The target, a Toprim domain-containing protein from Vibrio: MSTLRLLCFVFRLWSLTGRLVGYQQYRPFAPKHTAPDHRKQARYFTYVSKEHMATSLAAFGVEQLDLKQRVLFLAEGVFDVVPLHRLGVNALAVLGNNPKHLKEWLNTLPFHVVALCDGDEAGQTLARFAHQTVSLPSGKDPGDMSDEWFKSMLSDFGYRF

The starting binder, a nanobody of 121 residues: QVQLVESGGGLVQAGGSLRLSCAASGFTDNNYGAWWYRQAPGKEREWVAAIGSSGGGAWYADSVKGRFTISRDNAKNTVYLQMNSLKPEDTAVYYCNVLERRRNQPPRDYWGQGTQVTVSA

Backbone model:
């Protein structure tokens, strides 16, 4: 077995108050789905502390928000927002958060909220949190799109590269 | 037509206070974020403060934290910047910025004309 099969990336998850409340593990060579008792071995595994589950959001990118920007992009997963973060753009991965609590928190922020939607059920759920949606080509996640696609899309929101 | 009109600028001694107002008209509701920026002569425009739309929080640049307070009165459709303990370094033209959120369209920025604040030593 190659050591690449054991590769695991860890992403820190932060609450609205800036506390570390959880993590998401990504194993690129693991199966996408596992039996329930093997969830920690799946391609994605997410933990959020129990004392923060009811009142806090665990999202990727909270600590990187830039109040000078007027737009905030939402996507489902960490790799969907990495291209935006690489370009210095406000983005959050929602990671399956409860829509009610996430929407309440987003309403306290000044941003215009834009959901990156792939047109499937997950994309439709994400749209409920946003003021606007951007639809992706059929069968594509934001993580599948090129930097040039992102730069073109972002130009509609006043970004320049 | 959306318009933003700033007022309340003027000349003040160091250590003094001013309250800036930004009256927004032409909006169909109060569901917008608001920002204050300032620009001193020969310098780039810099962010000062931001406020959310629905009783949300307020955020400040480090240089003004503890001295300035952003607030809003949704009944009057007006955003305020209370500036206390003013310093000569606060001298600038202050601009109100509001982001008009549009359903299923990119947002549209609106800027006021600016109001001059001058803080003398």
């Amino acid at each position: 077995m190659s050591t690449l099969r054991l590769l695991c990336f860890v992403f820190r998850l932060w609450s609205l108050t800036g506390r570390l409340v959880g993590y998401q593990q990504y194993r690129p060579f693991a199966p996408k789905h596992t039996a329930p008792d093997h969830r920690k071995q799946a391609r994605y595994f997410t933990y959020v502390s129990k004392e923060h589950m009811a009142t806090s959001l665990a999202a990727f990118g909270v600590e990187q928000l830039d109040l000078k920007q007027r737009v905030l992009f939402l996507a489902e997963g960490v790799f969907d927002v990495v291209p935006l973060h690489r370009l210095g753009v406000n983005a959050l991965a929602v990671l399956g958060n409860n829509p009610k609590h996430l929407k309440e928190w987003l309403n306290t922020l000044p941003f215009h909220v834009v959901a990156l939607c792939d047109g499937d059920e997950a994309g439709q759920t994400l749209a409920r949190f946003a003021h606007q949606t951007v639809s992706l080509p059929s069968g594509k996640d934001p993580g599948d799109m090129s930097d040039e696609w992102f730069k073109s899309m972002l130009s509609d929101f006043g970004y320049r590269f | 037509q959306v318009q933003l009109v700033e007022s309340g600028g003027g000349l003040v001694q160091a250590g003094g206070s001013l309250r800036l107002s930004c009256a927004a008209s032409g909006f169909t509701d109060n569901n917008y974020g608001a920002w204050w920026y300032r620009q001193a002569p020969g310098k780039e425009r810099e962010w000062v403060a931001a406020i959310g739309s629905s009783g949300g929080g307020a955020w400040y640049a480090d240089s003004v934290k503890g001295r300035f307070t952003i607030s809003r009165d949704n009944a009057k459709n007006t955003v305020y910047l209370q500036m206390n303990s003013l310093k000569p370094e606060d001298t600038a033209v202050y601009y109100c910025n509001v982001l008009e959120r549009r359903r299923n369209q990119p947002p549209r920025d609106y800027w006021g004309q600016g109001t001059q604040v001058t803080v003398s030593a």

The site comprised the target's loop from Leu67 to Arg70, the stretch from helical Asn107 to strand residue His112, and nearby His131 and Phe157. The nanobody met it with tryptophans 35, 47 and 59 and with CDR3, whose Asp109 formed a salt bridge to target Arg70. Numbering is sequential along each chain and follows no antibody scheme.

Every structure, and every gain, loss or tie described here, was computed rather than measured. Each round made substitutions in the best nanobody so far, called the template.

## Round 1: L99D

Leu99 in CDR3 lay against the target's Arg70 and His112. With L99D, computed binding went down sharply, and no reliable pose emerged. Although aspartate can pair with arginine, this position probably needed leucine's nonpolar surface, and partly burying a charge is costly.

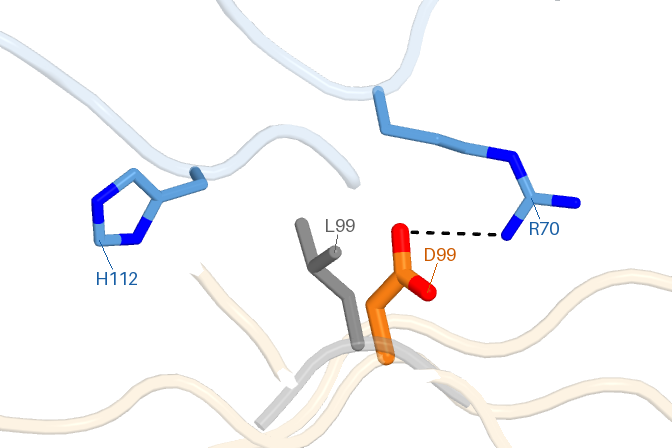
L99D beside target Arg70 and His112, with the old side chain gray, the new one orange and target residues blue. Dashes in these pictures mark polar contacts in a single prediction; the text goes by what most predictions agree on, which may be fewer bonds.

## Round 2: Q105N/P107S

In CDR3, Gln105 grazed target His112 and Gln132, while Pro107 rested on target His112 and Phe157. Q105N/P107S was a far poorer predicted binder, with no dependable placement. Losing proline's ring may have loosened both the loop and its packing, but the two substitutions were not separated.

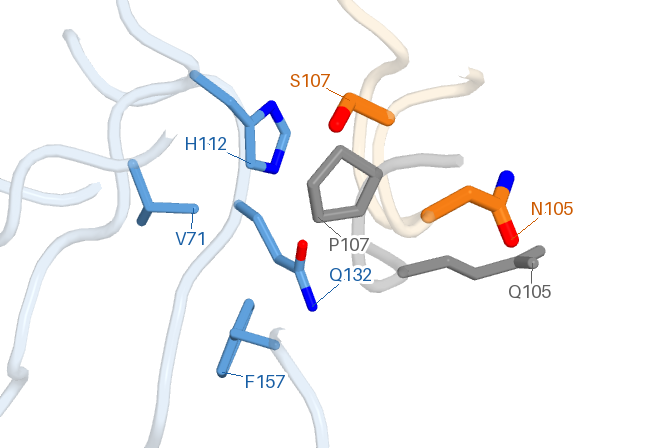
Q105N/P107S with target Val71, His112, Gln132 and Phe157.

## Round 3: G52N

Gly52 in CDR2 lightly touched the target's Thr108, Leu109 and Pro110. Computed binding went down with G52N, and the pose became uncertain. One possibility was that the close approach left little room for a side chain.

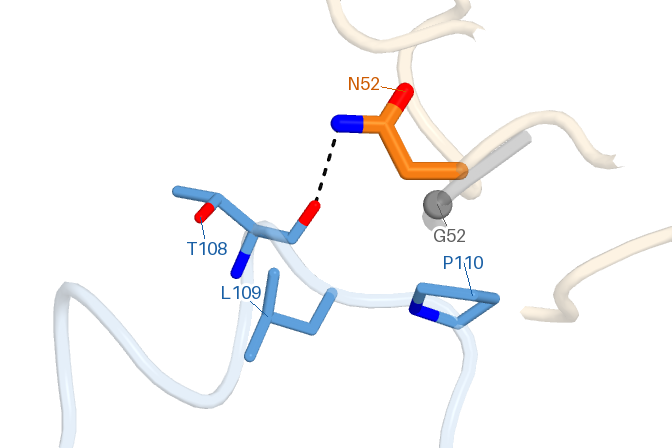
G52N near target Thr108, Leu109 and Pro110.

## Round 4: G52T

G52T put a branched side chain on the same glycine, beside target residues 108 to 110. The result was a much poorer predicted binder that could not be placed with confidence. Like asparagine, threonine may have crowded the site or disfavored a backbone shape open to glycine.

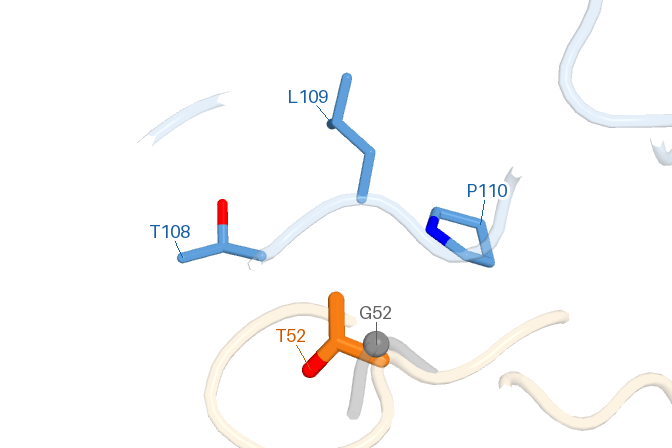
G52T near target Thr108, Leu109 and Pro110.

## Round 5: G52P

G52P replaced that lightly touching glycine with a rigid ring. Computed binding went down steeply, again without a trustworthy pose. Polar and nonpolar replacements had now both fared badly, suggesting that glycine's small size or backbone freedom was what mattered.

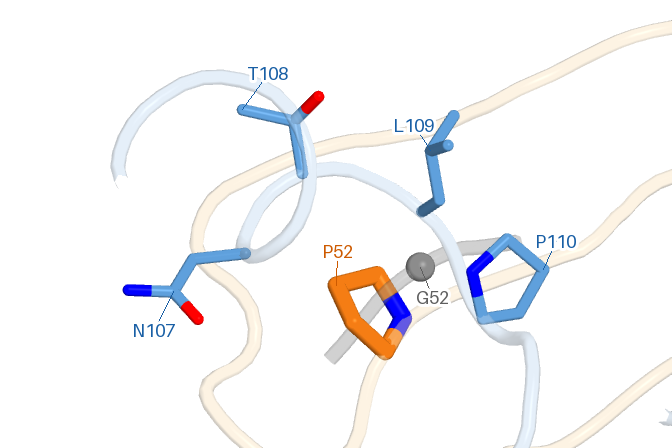
G52P alongside target Asn107 through Pro110.

## Round 6: P107R

P107R changed only the CDR3 proline that lay on target His112 and Phe157. It gave a far poorer predicted binder with no well-defined pose. A long, charged side chain was probably a bad substitute for a compact ring that both braced the loop and met aromatic neighbors.

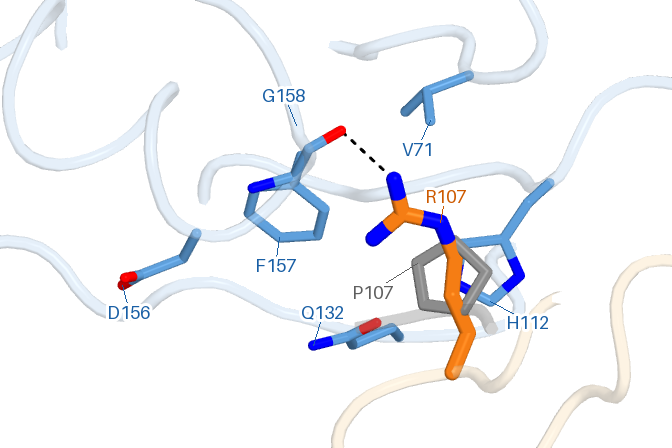
P107R among target Val71, His112, Gln132, Asp156, Phe157 and Gly158.

## Round 7: P106L

The adjacent CDR3 proline, Pro106, only brushed the target's Gln132, Asp156 and Phe157. With P106L, computed binding went up, and this variant became the template.

The new leucine packed on target Phe157, probably because its longer nonpolar side chain could reach the ring. Binder Arg101 also gained packing on target Phe111. The improvement came despite the loss of hydrogen bonds from binder Gly57 and Arg101 to the target backbone at Thr108 and Pro110, respectively.

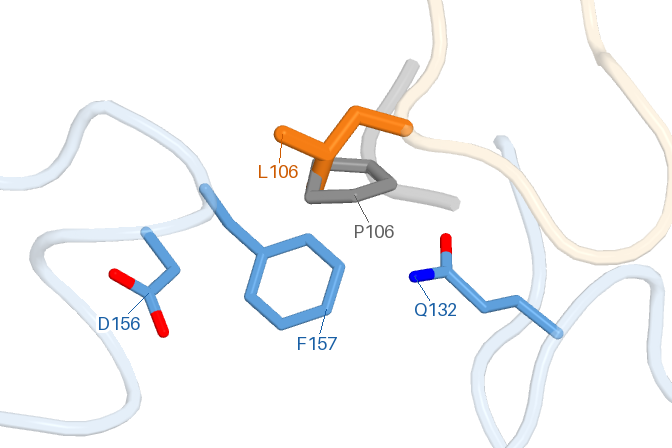
P106L with target Gln132, Asp156 and Phe157.

## Round 8: G33A

Gly33 in CDR1 made glancing contact with target Pro110. G33A produced a poorer predicted binder and was dropped.

The alanine packed on Pro110, as did binder Ala50, while binder Ser54 gained a hydrogen bond to the backbone of target Asn107. However, binder Trp35 and Tyr37 lost their hydrogen bonds to the backbone of target Leu67 and Lys68, though Trp35 now packed on Leu67. Binder Arg101 also lost its packing on target Phe111. The added methyl group may have nudged the whole interface into a less favorable fit.

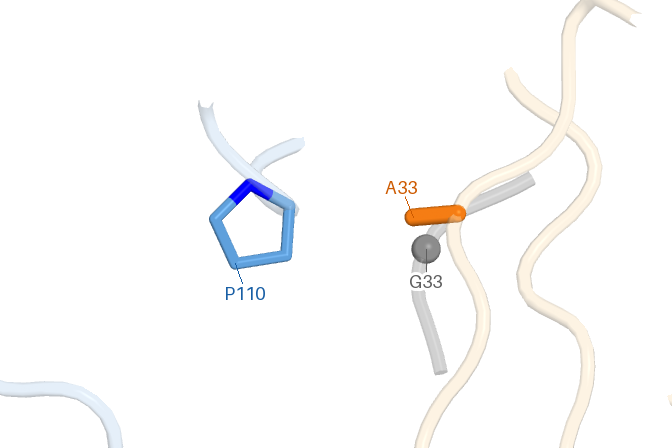
G33A next to target Pro110.

## Round 9: R102Y/L106Y/P107A

In the template's CDR3, Arg102 skimmed target His112 and His131, Leu106 lay on target Phe157, and Pro107 on target His112. Computed binding went down with R102Y/L106Y/P107A.

Tyr102 found no lasting contact. Tyr106 packed on target Asp156 and hydrogen-bonded through its backbone to target Gln132, leaving Phe157 to the small Ala107. New contacts formed elsewhere, but binder Trp35, Tyr37 and Arg101 lost hydrogen bonds to the target backbone. The binder seemed to have shifted, and no single substitution could be blamed.

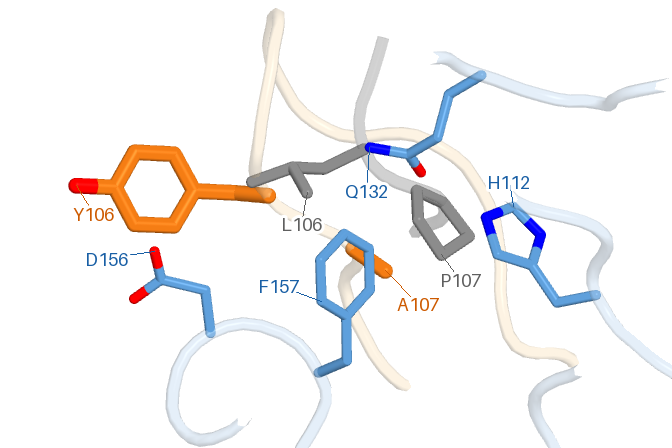
L106Y and P107A with target His112, Gln132, Asp156 and Phe157, the old binder overlaid on the new pose.

## Round 10: Y32W/S53P/Q105K

Tyr32 in CDR1 had no persistent target contact. Ser53 in CDR2 hydrogen-bonded to the backbone of target Asn107, and the backbone of Gln105 in CDR3 bonded to target His112. Y32W/S53P/Q105K was a better predicted binder and became the template.

Trp32 likewise had no steady partner, Lys105 kept the backbone bond, and Pro53 traded serine's hydrogen bond for light contact with target residues 107 to 110. These contacts did not explain the gain. Proline may have stiffened CDR2, but it was not tested alone.

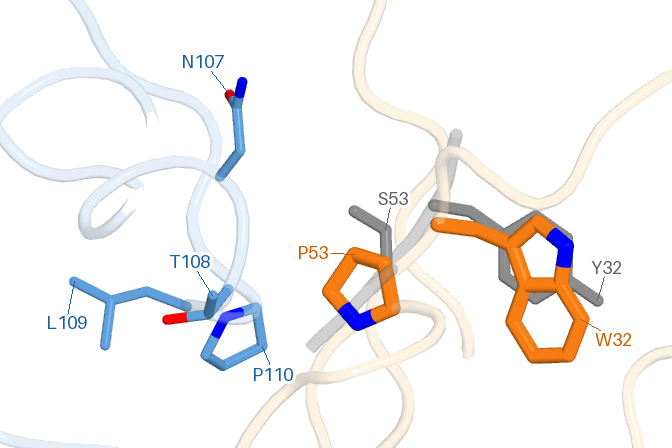
Y32W and S53P, shown with target Asn107 through Pro110.

## Round 11: G57L/N104P/P107I

Gly57 in CDR2 just reached target Thr108. In CDR3, Asn104 shared a backbone hydrogen bond with target His131, and Pro107 sat on target His112. G57L/N104P/P107I sent computed binding far down, leaving no credible pose. Proline lacks an amide hydrogen and restricts the backbone, so it may have disrupted the bond at 104. Added bulk at 57 or 107 could also have been responsible.

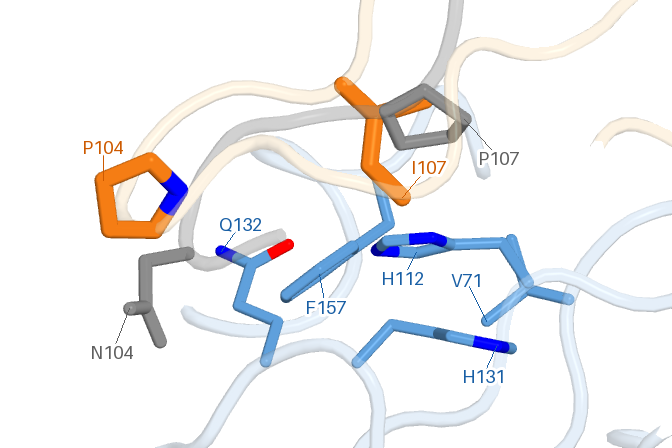
N104P and P107I with target Val71, His112, His131, Gln132 and Phe157.

## Round 12: P53L/D109Q

Binder Pro53 lay lightly along target residues 107 to 110, and Asp109 in CDR3 formed the salt bridge to target Arg70. P53L/D109Q was a much poorer predicted binder, and its position on the target was unresolved. Neutral glutamine cannot form a salt bridge, which was a plausible cause, although the leucine may have contributed.

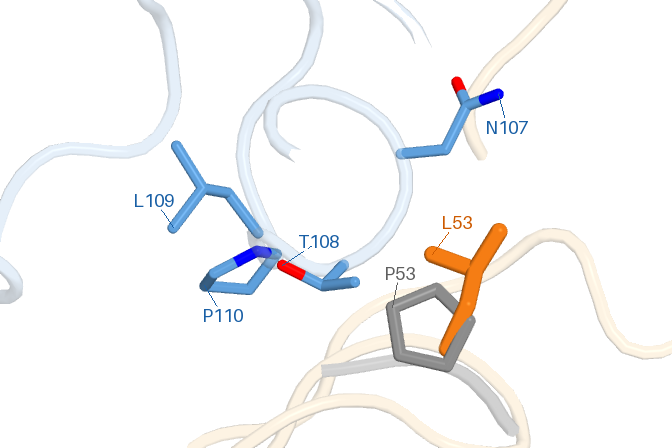
P53L alongside target Asn107 through Pro110.

## Round 13: S54T/D109E

Ser54 in CDR2 had no stable contact with the target, whereas Asp109 still paired with target Arg70. Computed binding went up with S54T/D109E, and both substitutions entered the template.

Glu109 preserved the salt bridge, and Thr54 made slight contact with target Thr108. The longer acid may have met the arginine more comfortably, or threonine's methyl group may have helped. Their effects could not be told apart.

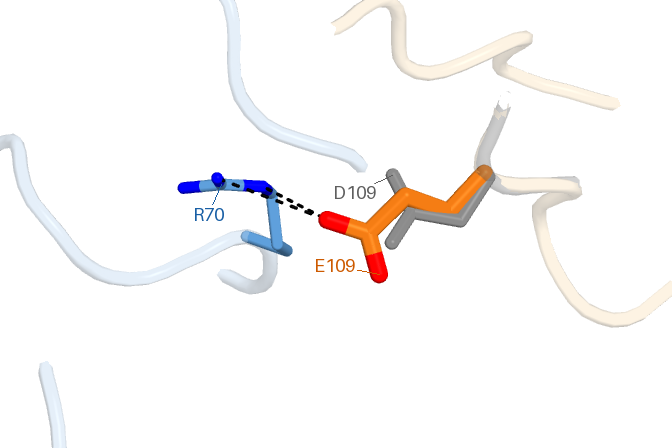
D109E facing target Arg70.

## Round 14: N104G

Asn104 in CDR3 met target His131 through a hydrogen bond between their backbones. N104G left computed binding essentially unchanged, and the template kept its asparagine. Glycine made the same bond, suggesting that the side chain added little.

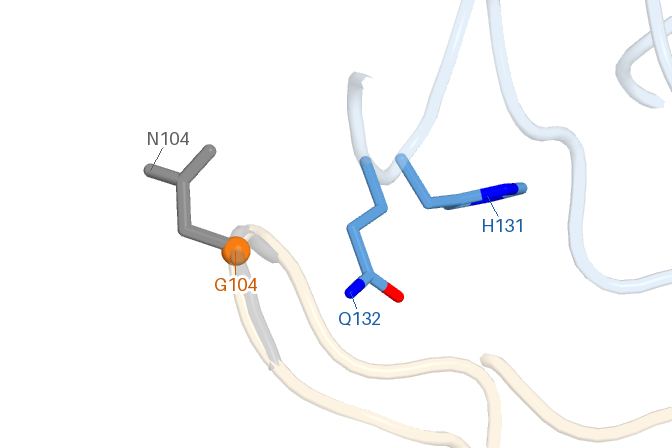
N104G with target His131 and Gln132.

## Round 15: I51N/P53E/L99R

In CDR2, Ile51 grazed target Pro110, and Pro53 grazed target residues 107 to 110. Leu99 in CDR3 packed on target Arg70 and His112. With I51N/P53E/L99R, computed binding went down greatly, and no convincing pose was found. Arginine at 99 would put a positive charge beside Arg70 and, like the earlier aspartate, remove nonpolar packing. The polar substitutions in CDR2 may have done their own damage.

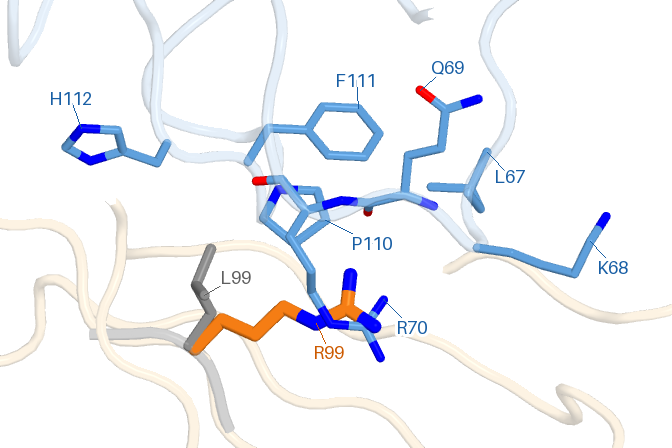
L99R with target Leu67 through Arg70 and Pro110 through His112, the variant overlaid on the earlier design's pose.

## Round 16: N31R/R102H/R103S

Asn31 in CDR1 and Arg102 and Arg103 in CDR3 all brushed target His131. The two arginines also reached target His112 and Ala130, respectively. N31R/R102H/R103S was a far poorer predicted binder.

Arg31 made no steady contact, His102 kept the light contacts of its predecessor, and Ser103 touched only His131. Binder Arg101 lost its packing on target Phe111, and Lys105 its backbone bond to target His112. These peripheral residues may therefore have helped hold CDR3 in shape.

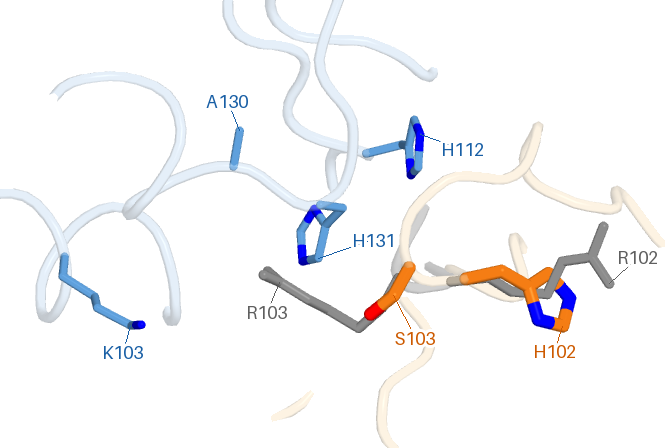
R102H and R103S with target Lys103, His112, Ala130 and His131.

## The resulting design

The best design came from round 13 and carried Y32W/S53P/S54T/Q105K/P106L/D109E. It was a far better predicted binder than the starting nanobody, with a confidently modelled interface.

Its sequence: QVQLVESGGGLVQAGGSLRLSCAASGFTDNNWGAWWYRQAPGKEREWVAAIGPTGGGAWYADSVKGRFTISRDNAKNTVYLQMNSLKPEDTAVYYCNVLERRRNKLPREYWGQGTQVTVSA

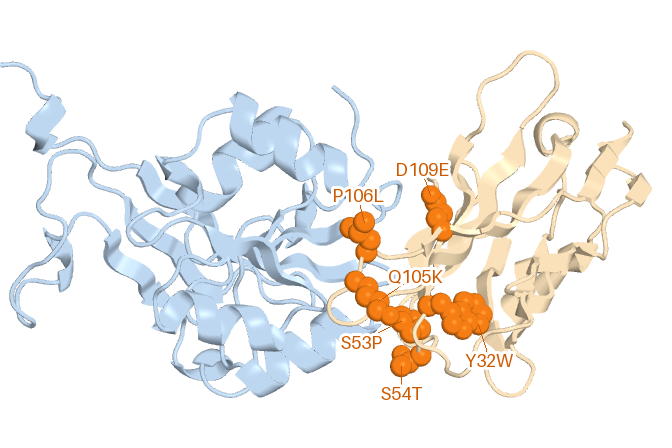
The final complex, with the target pale blue, the binder pale orange and side chains that differ from the start as orange spheres.

## What the target asked of a binder

The predictions favored an aromatic surface, made by binder Trp35, Trp47 and Trp59, against the target's Leu67, Lys68, Leu109 and Pro110, although these tryptophans were never varied. Target Arg70 was best served by an acid at binder position 109, hydrogen bonds from Tyr37 and Asn97, and nonpolar packing from Leu99.

Elsewhere in CDR3, the favored arrangement placed leucine at 106 on target Phe157, the only gain traced to a single substitution, and proline at 107 on target His112. Binder Arg101 lay on target Phe111, His112 and His131 while hydrogen-bonding to the target backbone. Positions 104 and 105 bonded through their own backbones and tolerated some change of side chain.

The predictions argued against replacing the binder's Gly33 or Gly52, putting a charge at 99, or giving up Pro107. Less certainly, since the evidence came from combined substitutions, they also disfavored neutralizing 109, placing proline at 104 and removing the arginines at 102 and 103.